# Side-chain replacements in a minibinder for an antibiotic biosynthesis monooxygenase

The target was an antibiotic biosynthesis monooxygenase from Rhodobacterales.

Target sequence: MYVVTVSLTAVAGRAAELRAVLAENAARSVADEPGCRRFDVCETEGAPGRFFLYELYDDRAAFDSHLATPHYAVFRDRSAALVQDKEVQTHVLDPR

Starting binder sequence: SEEERLERARKEVALEMKALEKILKAIKEIEDPEELREFLEEALEEARELGMADDMLGLIKVLMRRVEAGEKERMKKLVEEFMKRRREYGKELQ

Here is the predicted structure of the unmutated complex.
Amino acid sequence: MYVVTVSLTAVAGRAAELRAVLAENAARSVADEPGCRRFDVCETEGAPGRFFLYELYDDRAAFDSHLATPHYAVFRDRSAALVQDKEVQTHVLDPR
Amino acid sequence: SEEERLERARKEVALEMKALEKILKAIKEIEDPEELREFLEEALEEARELGMADDMLGLIKVLMRRVEAGEKERMKKLVEEFMKRRREYGKELQ
Repeated sequence: MYVVTVSLTAVAGRAAELRAVLAENAARSVADEPGCRRFDVCETEGAPGRFFLYELYDDRAAFDSHLATPHYAVFRDRSAALVQDKEVQTHVLDPR
Repeated sequence: SEEERLERARKEVALEMKALEKILKAIKEIEDPEELREFLEEALEEARELGMADDMLGLIKVLMRRVEAGEKERMKKLVEEFMKRRREYGKELQ
């Protein structure tokens, strides 16, 4: 399985808006993408406006397909003004 | 600034639309699956060199897999839908 982790920092004063956009993308991903097994949105404890995403896909092809979805396009466009910093890391899950 | 951010976004959309137009034309005109796959490989490399967003890279990778499956009509539809979304977003930047 293929894991994607994302750290995001909201623009000052825009955390609530970013939270809403992230929640919508997460919900659509799980609902509409057969290859998206999990999409968790976490707010970092003690750091208002900091978010951590844990995304679990069947494989890399499933992640590529996620990036090409209509709901990802909406997220990309809506978040453009809301995100100060974004860091994406990809991982191969230990096959158990 | 907001003006600088909007200008960068406009340039990004323009660059993406040019790439999508070339890809759609290639899907329509290149009959040989191996030739089309090679075109898409080159398009992916060019998109990386130009620093295009990860959804553009993801789309090209999906298209390359669909060439292997012989799904040319679905490939056209994917590109056309992607172009429609980029065009709509581009209008919002005006």

Every structure and every effect on binding described here was predicted by computation, not measured.

## The surface around target R76

The first candidate carried the binder replacements E12→W, D54→Y and D55→V. The modelled interface deteriorated sharply against the starting design, which served as the reference. Binder E12 and D55 had formed salt bridges with target R76, while D54 had rested against target L67 and hydrogen-bonded to Y72. The candidate could not be placed reliably on the target. Removing so much negative charge near an arginine was a plausible cause, but no single replacement could be blamed.

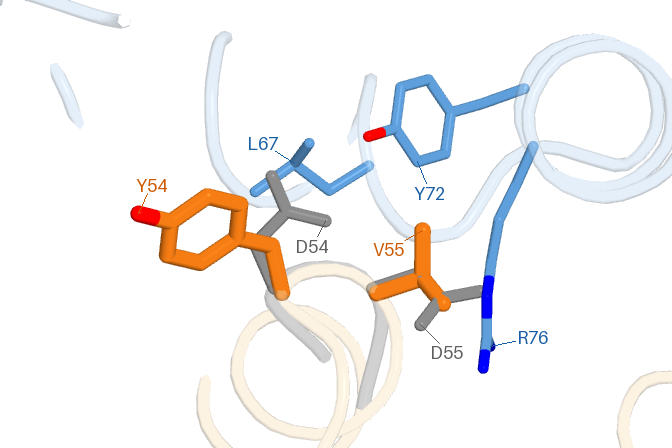
Binder D54→Y and D55→V, overlaid on the reference pose near target L67, Y72 and R76, with old side chains in gray, new ones in orange and target residues in blue. These views use one predicted model apiece and draw its polar contacts as dashes; only those that persist from model to model count as bonds in the text.

With R5→M, E16→K and R86→Y, the modelled interface again deteriorated greatly. In the reference, binder R5 lay against target A81, E16 paired with target R76, and R86 paired with target D77 despite sitting close to the positive R76. The new lysine reversed one charge and the tyrosine erased another, so neither salt bridge was chemically possible. No dependable pose emerged to show which loss mattered.

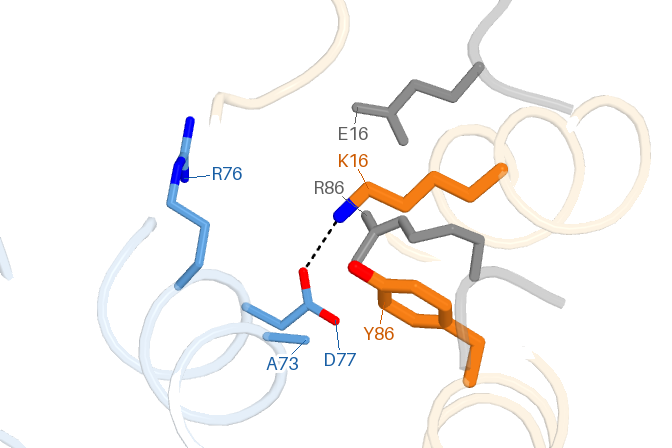
Binder R86→Y and E16→K, shown with target A73, R76 and D77.

Combining E12→W, E16→R and Y89→F caused another large deterioration of the modelled interface. Both glutamates on binder helix 1 that had paired with target R76 were gone, and an arginine at position 16 might have repelled it. Binder Y89, which had packed against target D77, lost only its hydroxyl group. The binding mode was too uncertain to judge that subtler change.

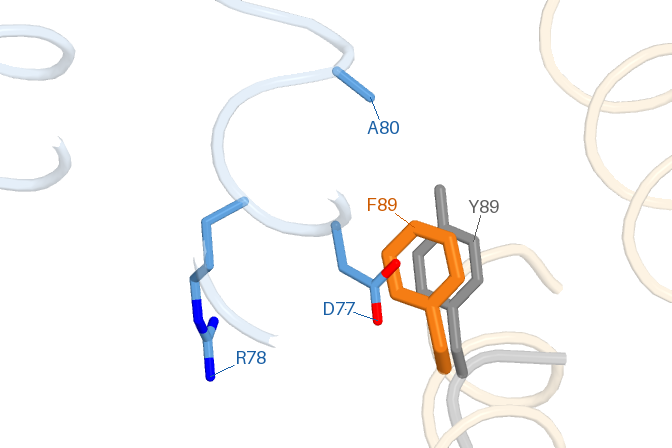
Binder Y89→F, overlaid on the reference pose beside target D77, R78 and A80.

The next candidate joined D55→A to R86→Q, and its modelled interface deteriorated severely. Binder D55 had nestled against target Y72 and R76, supplying both packing and an opposite charge. Alanine offered little bulk and no charge, and glutamine could not reproduce the salt bridge from binder R86 to target D77. These losses may explain why no convincing complex was predicted. The starting design remained the reference.

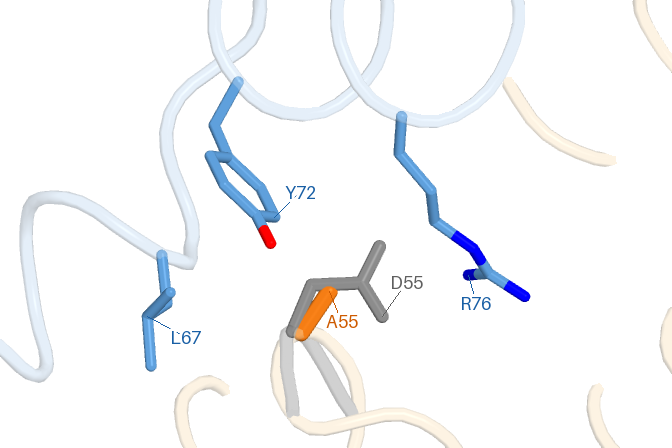
Binder D55→A, overlaid on the reference pose among target L67, Y72 and R76.

## Binder helices 3 and 4 along target D64 to A73

K61→R together with R85→A left the modelled interface essentially unchanged. Binder R61 kept the lysine's packing and salt bridge with target D64, although it also approached the like-charged target R60. On helix 4, binder R85 had hydrogen-bonded to the backbone of target A68 and packed against P70 and A73, whereas alanine only grazed A73 and D77. This suggested that the arginine at 85 was dispensable, unless the two replacements offset each other. Neither was kept.

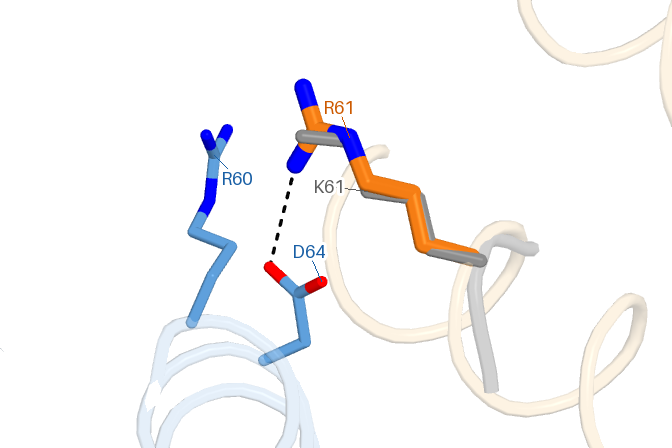
Binder K61→R beside target R60 and D64.

The modelled interface deteriorated when L59→Q was paired with R85→H. Binder L59 had just brushed target A68, and glutamine put a polar amide beside that methyl group. Histidine at 85 was shorter and more rigid than arginine. Because alanine had been tolerated there, losing the arginine's hydrogen bond seemed an insufficient explanation. The polar side chain at 59 or the shape of the histidine ring could have been responsible, but the pose was unresolved.

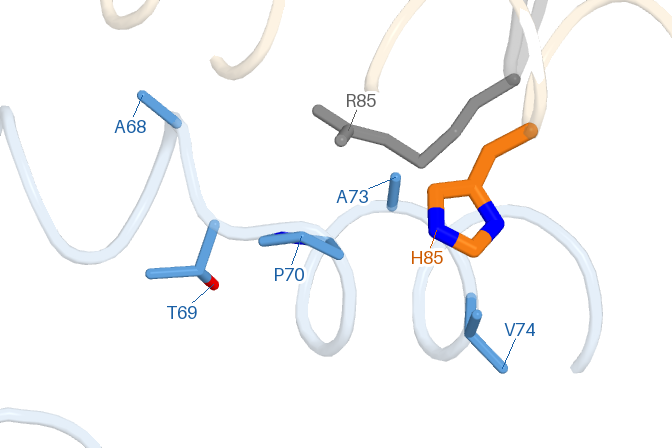
Binder R85→H against target A68, T69, P70, A73 and V74.

A candidate with D55→Y and R65→K also showed a clear deterioration of the modelled interface. Tyrosine replaced the small acid next to target R76 with a bulky, neutral ring. Lysine preserved the charge of binder R65, which had packed against target A61 and paired with D64, but it lacked arginine's reach and broad guanidinium group. Either change might have disturbed the fit, and no trustworthy pose was available to distinguish them.

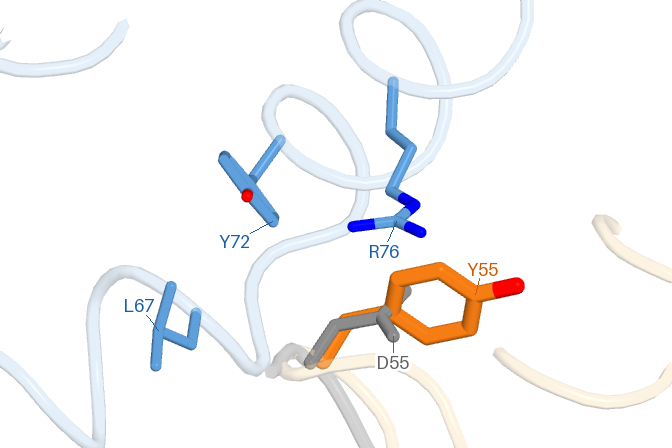
Binder D55→Y near target L67, Y72 and R76.

G58→A, F82→M and R85→M were then tested together, and the modelled interface improved. Binder G58 had hardly reached target D64 and L67, whereas alanine packed against both. Alanine also generally stabilizes a helix more than glycine does. Binder F82 had made no consistent target contact, but the flexible M82 reached A68. M85 gave up the arginine's hydrogen bond and its contact with target P70 while still covering A73. Elsewhere, binder D54 no longer packed against target L67, nor binder K61 against D64.

The net gain probably reflected a better nonpolar fit along this stretch of the target, although the credit could not be divided. All three replacements were carried forward in the new reference.

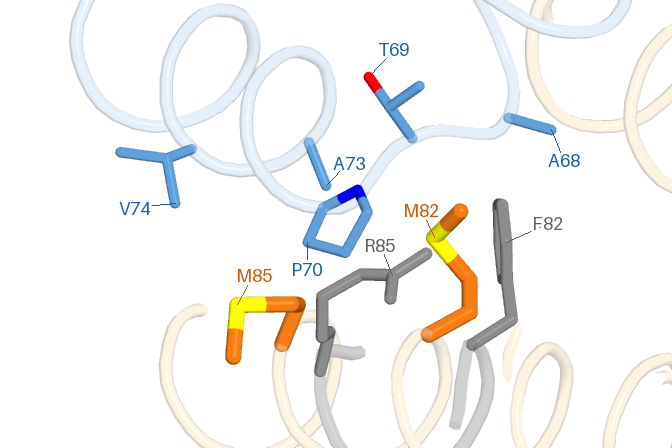
Binder R85→M and F82→M facing target A68, T69, P70, A73 and V74.

Adding L59→I and A69→K improved the modelled interface greatly. Binder L59 by now packed against target A68, and isoleucine did the same. Neither alanine nor lysine at binder position 69 touched the target consistently. The contact gained was elsewhere, between binder M85 and target P70. The branched isoleucine may have adjusted how the helices sat, or the lysine may have acted through the binder's own fold, but the contacts did not account for so large a gain. This candidate became the reference, with both replacements retained.

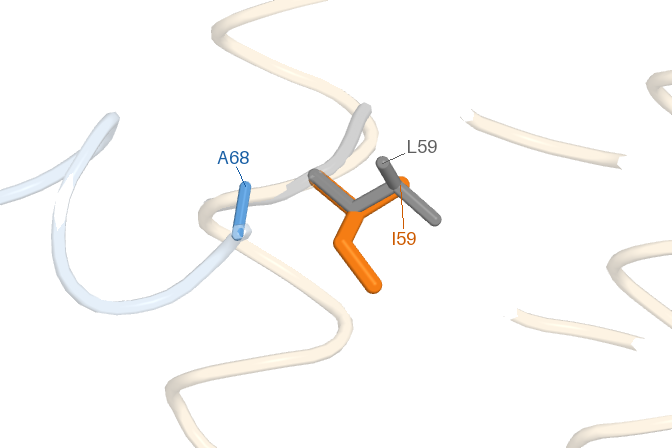
Binder L59→I next to target A68.

## The contacts with target P70 and R76

Against this reference, R5→E, E16→V and D54→N made the modelled interface deteriorate steeply. Binder R5 had packed against target A81, and D54 by now made only glancing contact with target L67. Valine at 16 could not maintain the salt bridge to target R76 and was also less suited to a helix than glutamate. That made it a reasonable suspect, though the prediction settled on no credible pose.

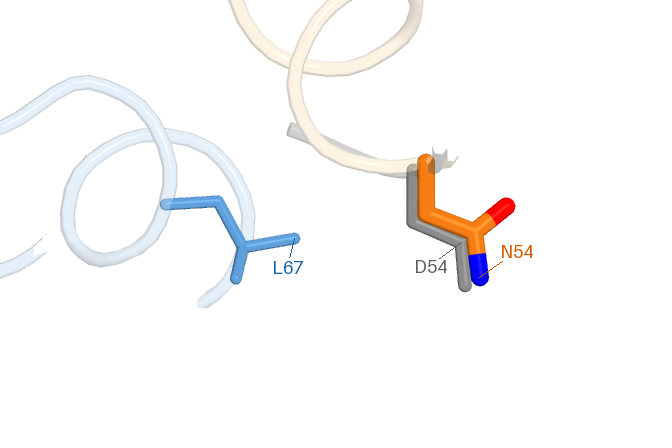
Binder D54→N, overlaid on the reference pose by target L67.

The candidate bearing E16→D, E81→Q and M82→F suffered a large deterioration of the modelled interface. Binder D16 still formed the salt bridge with target R76, and Q81 packed against target P70 as the glutamate had. M82, which in this reference also lay against P70, gave way to a phenylalanine contacting target A68 and A73 instead. The rigid ring may have fitted less well, or the shorter acid at 16 and the lost charge at 81 may have carried costs that the contacts did not reveal.

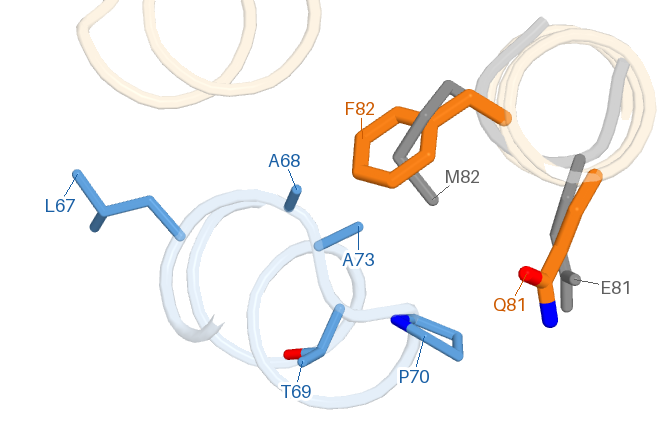
Binder M82→F and E81→Q with target L67, A68, T69, P70 and A73.

For D55→V with E81→V, the modelled interface deteriorated markedly. Binder D55 had packed against target L67, Y72 and R76 and formed a salt bridge with R76. Valine retained only Y72, and binder V81 scarcely reached target P70. The changes spread further: binder E16 lost its salt bridge with R76, and M85 came away from target A73 and V74. Binder A53 gained packing against R76, and D54 packed against and hydrogen-bonded to Y72, but these contacts evidently did not compensate.

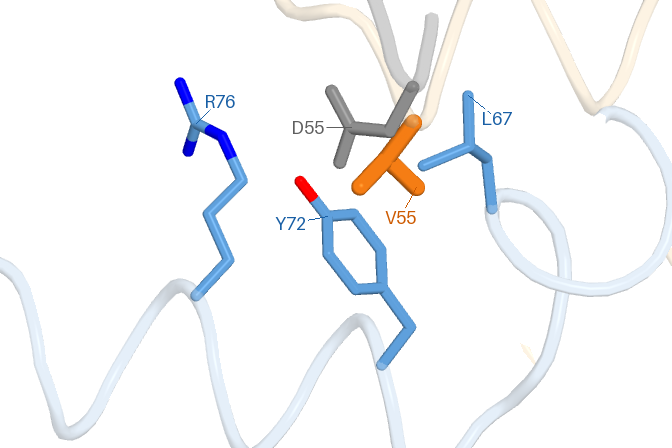
Binder D55→V among target L67, Y72 and R76.

R5→L and E12→K produced no appreciable change in the modelled interface. Binder L5 lost the contact with target A81, and K12 put a positive charge near target R76 where a salt bridge had been. Binder K61 regained its packing against target D64. Tolerance of a charge reversal suggested that E12 was a less important partner for R76, perhaps because E16 and D55 were still present. The reference was retained.

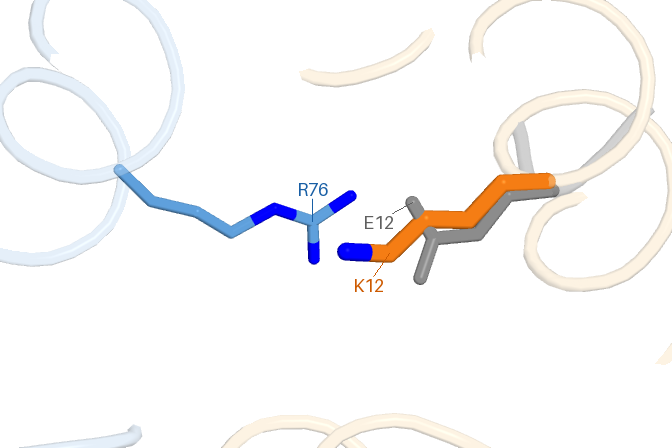
Binder E12→K beside target R76.

## Around target D64, P70 and D77

Replacing two binder arginines, through R65→H and R86→F, led the modelled interface to deteriorate drastically. Histidine, shorter and mostly uncharged, was a poor substitute for the arginine that packed against target A61 and paired with D64. In this reference, binder R86 lay near target R76 without its earlier salt bridge to D77. Removing that apparent repulsion did not rescue the candidate, whose placement on the target was unreliable.

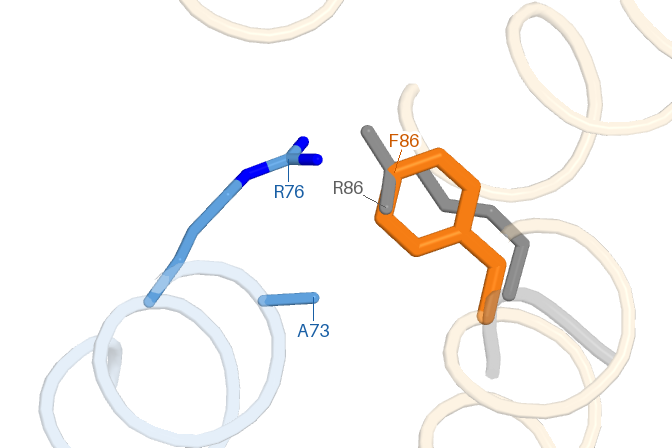
Binder R86→F near target A73 and R76.

With R65→V and Y89→K, the deterioration of the modelled interface was again large. Binder V65 made no lasting target contact, so both the packing against target A61 and the salt bridge to D64 disappeared. Binder K89 packed against target D77, as the tyrosine had, but formed no salt bridge despite its opposite charge. The loss at 65 was the more visible explanation, although removal of the aromatic ring could also have contributed.

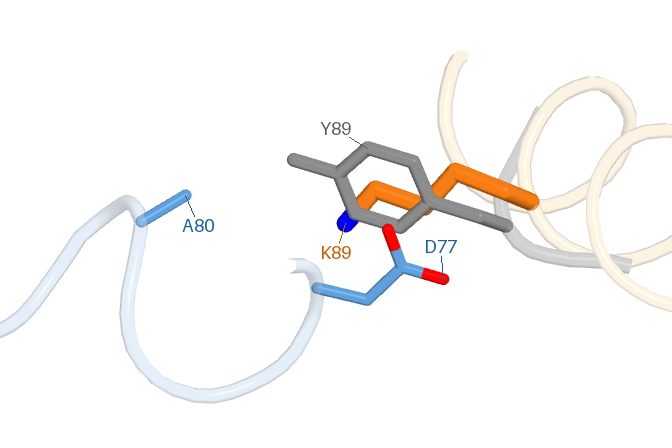
Binder Y89→K with target D77 and A80.

The modelled interface deteriorated strongly under L78→S and E81→K. Binder L78 had lightly touched target A68, and serine lost that contact. Binder K81 still packed against target P70. These small differences did not explain the result. A small polar residue at 78 may have weakened the binder's own helix packing, or the charge reversal at 81 may have been unfavorable.

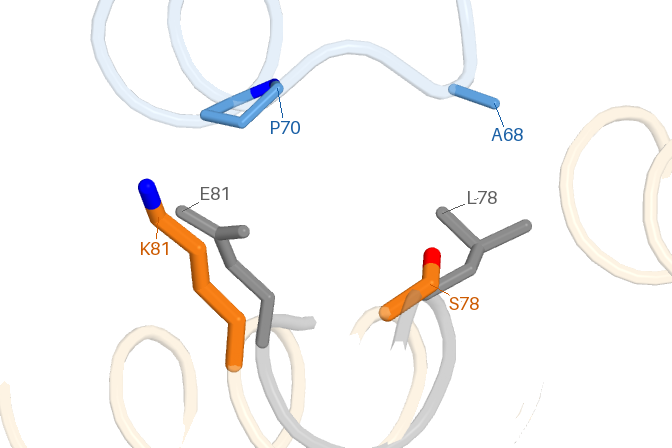
Binder L78→S and E81→K near target A68 and P70.

## What the predictions favor at this site

The best design carried G58→A, L59→I, A69→K, F82→M and R85→M. Its modelled interface was greatly improved over the start and was predicted with confidence.

Final binder sequence: SEEERLERARKEVALEMKALEKILKAIKEIEDPEELREFLEEALEEARELGMADDMLAIIKVLMRRVEKGEKERMKKLVEEMMKMRREYGKELQ

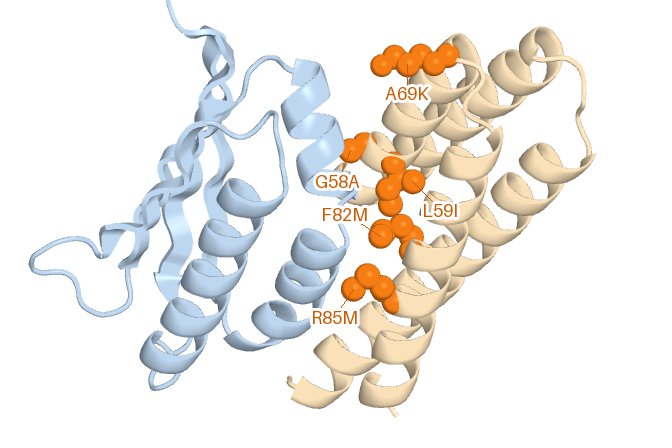
The final complex, with the target in pale blue, the binder in pale orange and the side chains that differ from the start as orange spheres.

The predictions favored nonpolar packing through the middle of the site. A small alanine at binder position 58 met target D64 and L67, isoleucine at 59 met A68, and flexible methionines at 82 and 85 lay against P70, with M85 extending to A73 and V74. Binder K69 accompanied the largest gain, though it had no evident role at the interface.

On either side, the predictions favored complementary charges: binder D55 and E16 facing target R76, and the long, positive R65 facing target D64. They also supported keeping binder E81 against target P70, Y89 against D77, and R86. Every candidate that altered one of these positions deteriorated, although always with other replacements present. Binder positions 5, 12 and 61 appeared more tolerant.

The changes to avoid, on this computed evidence, were removing the acid at 55 or 16, shortening the side chain at 65, putting polar residues at 59 or 78, and placing rigid rings where the methionines lay.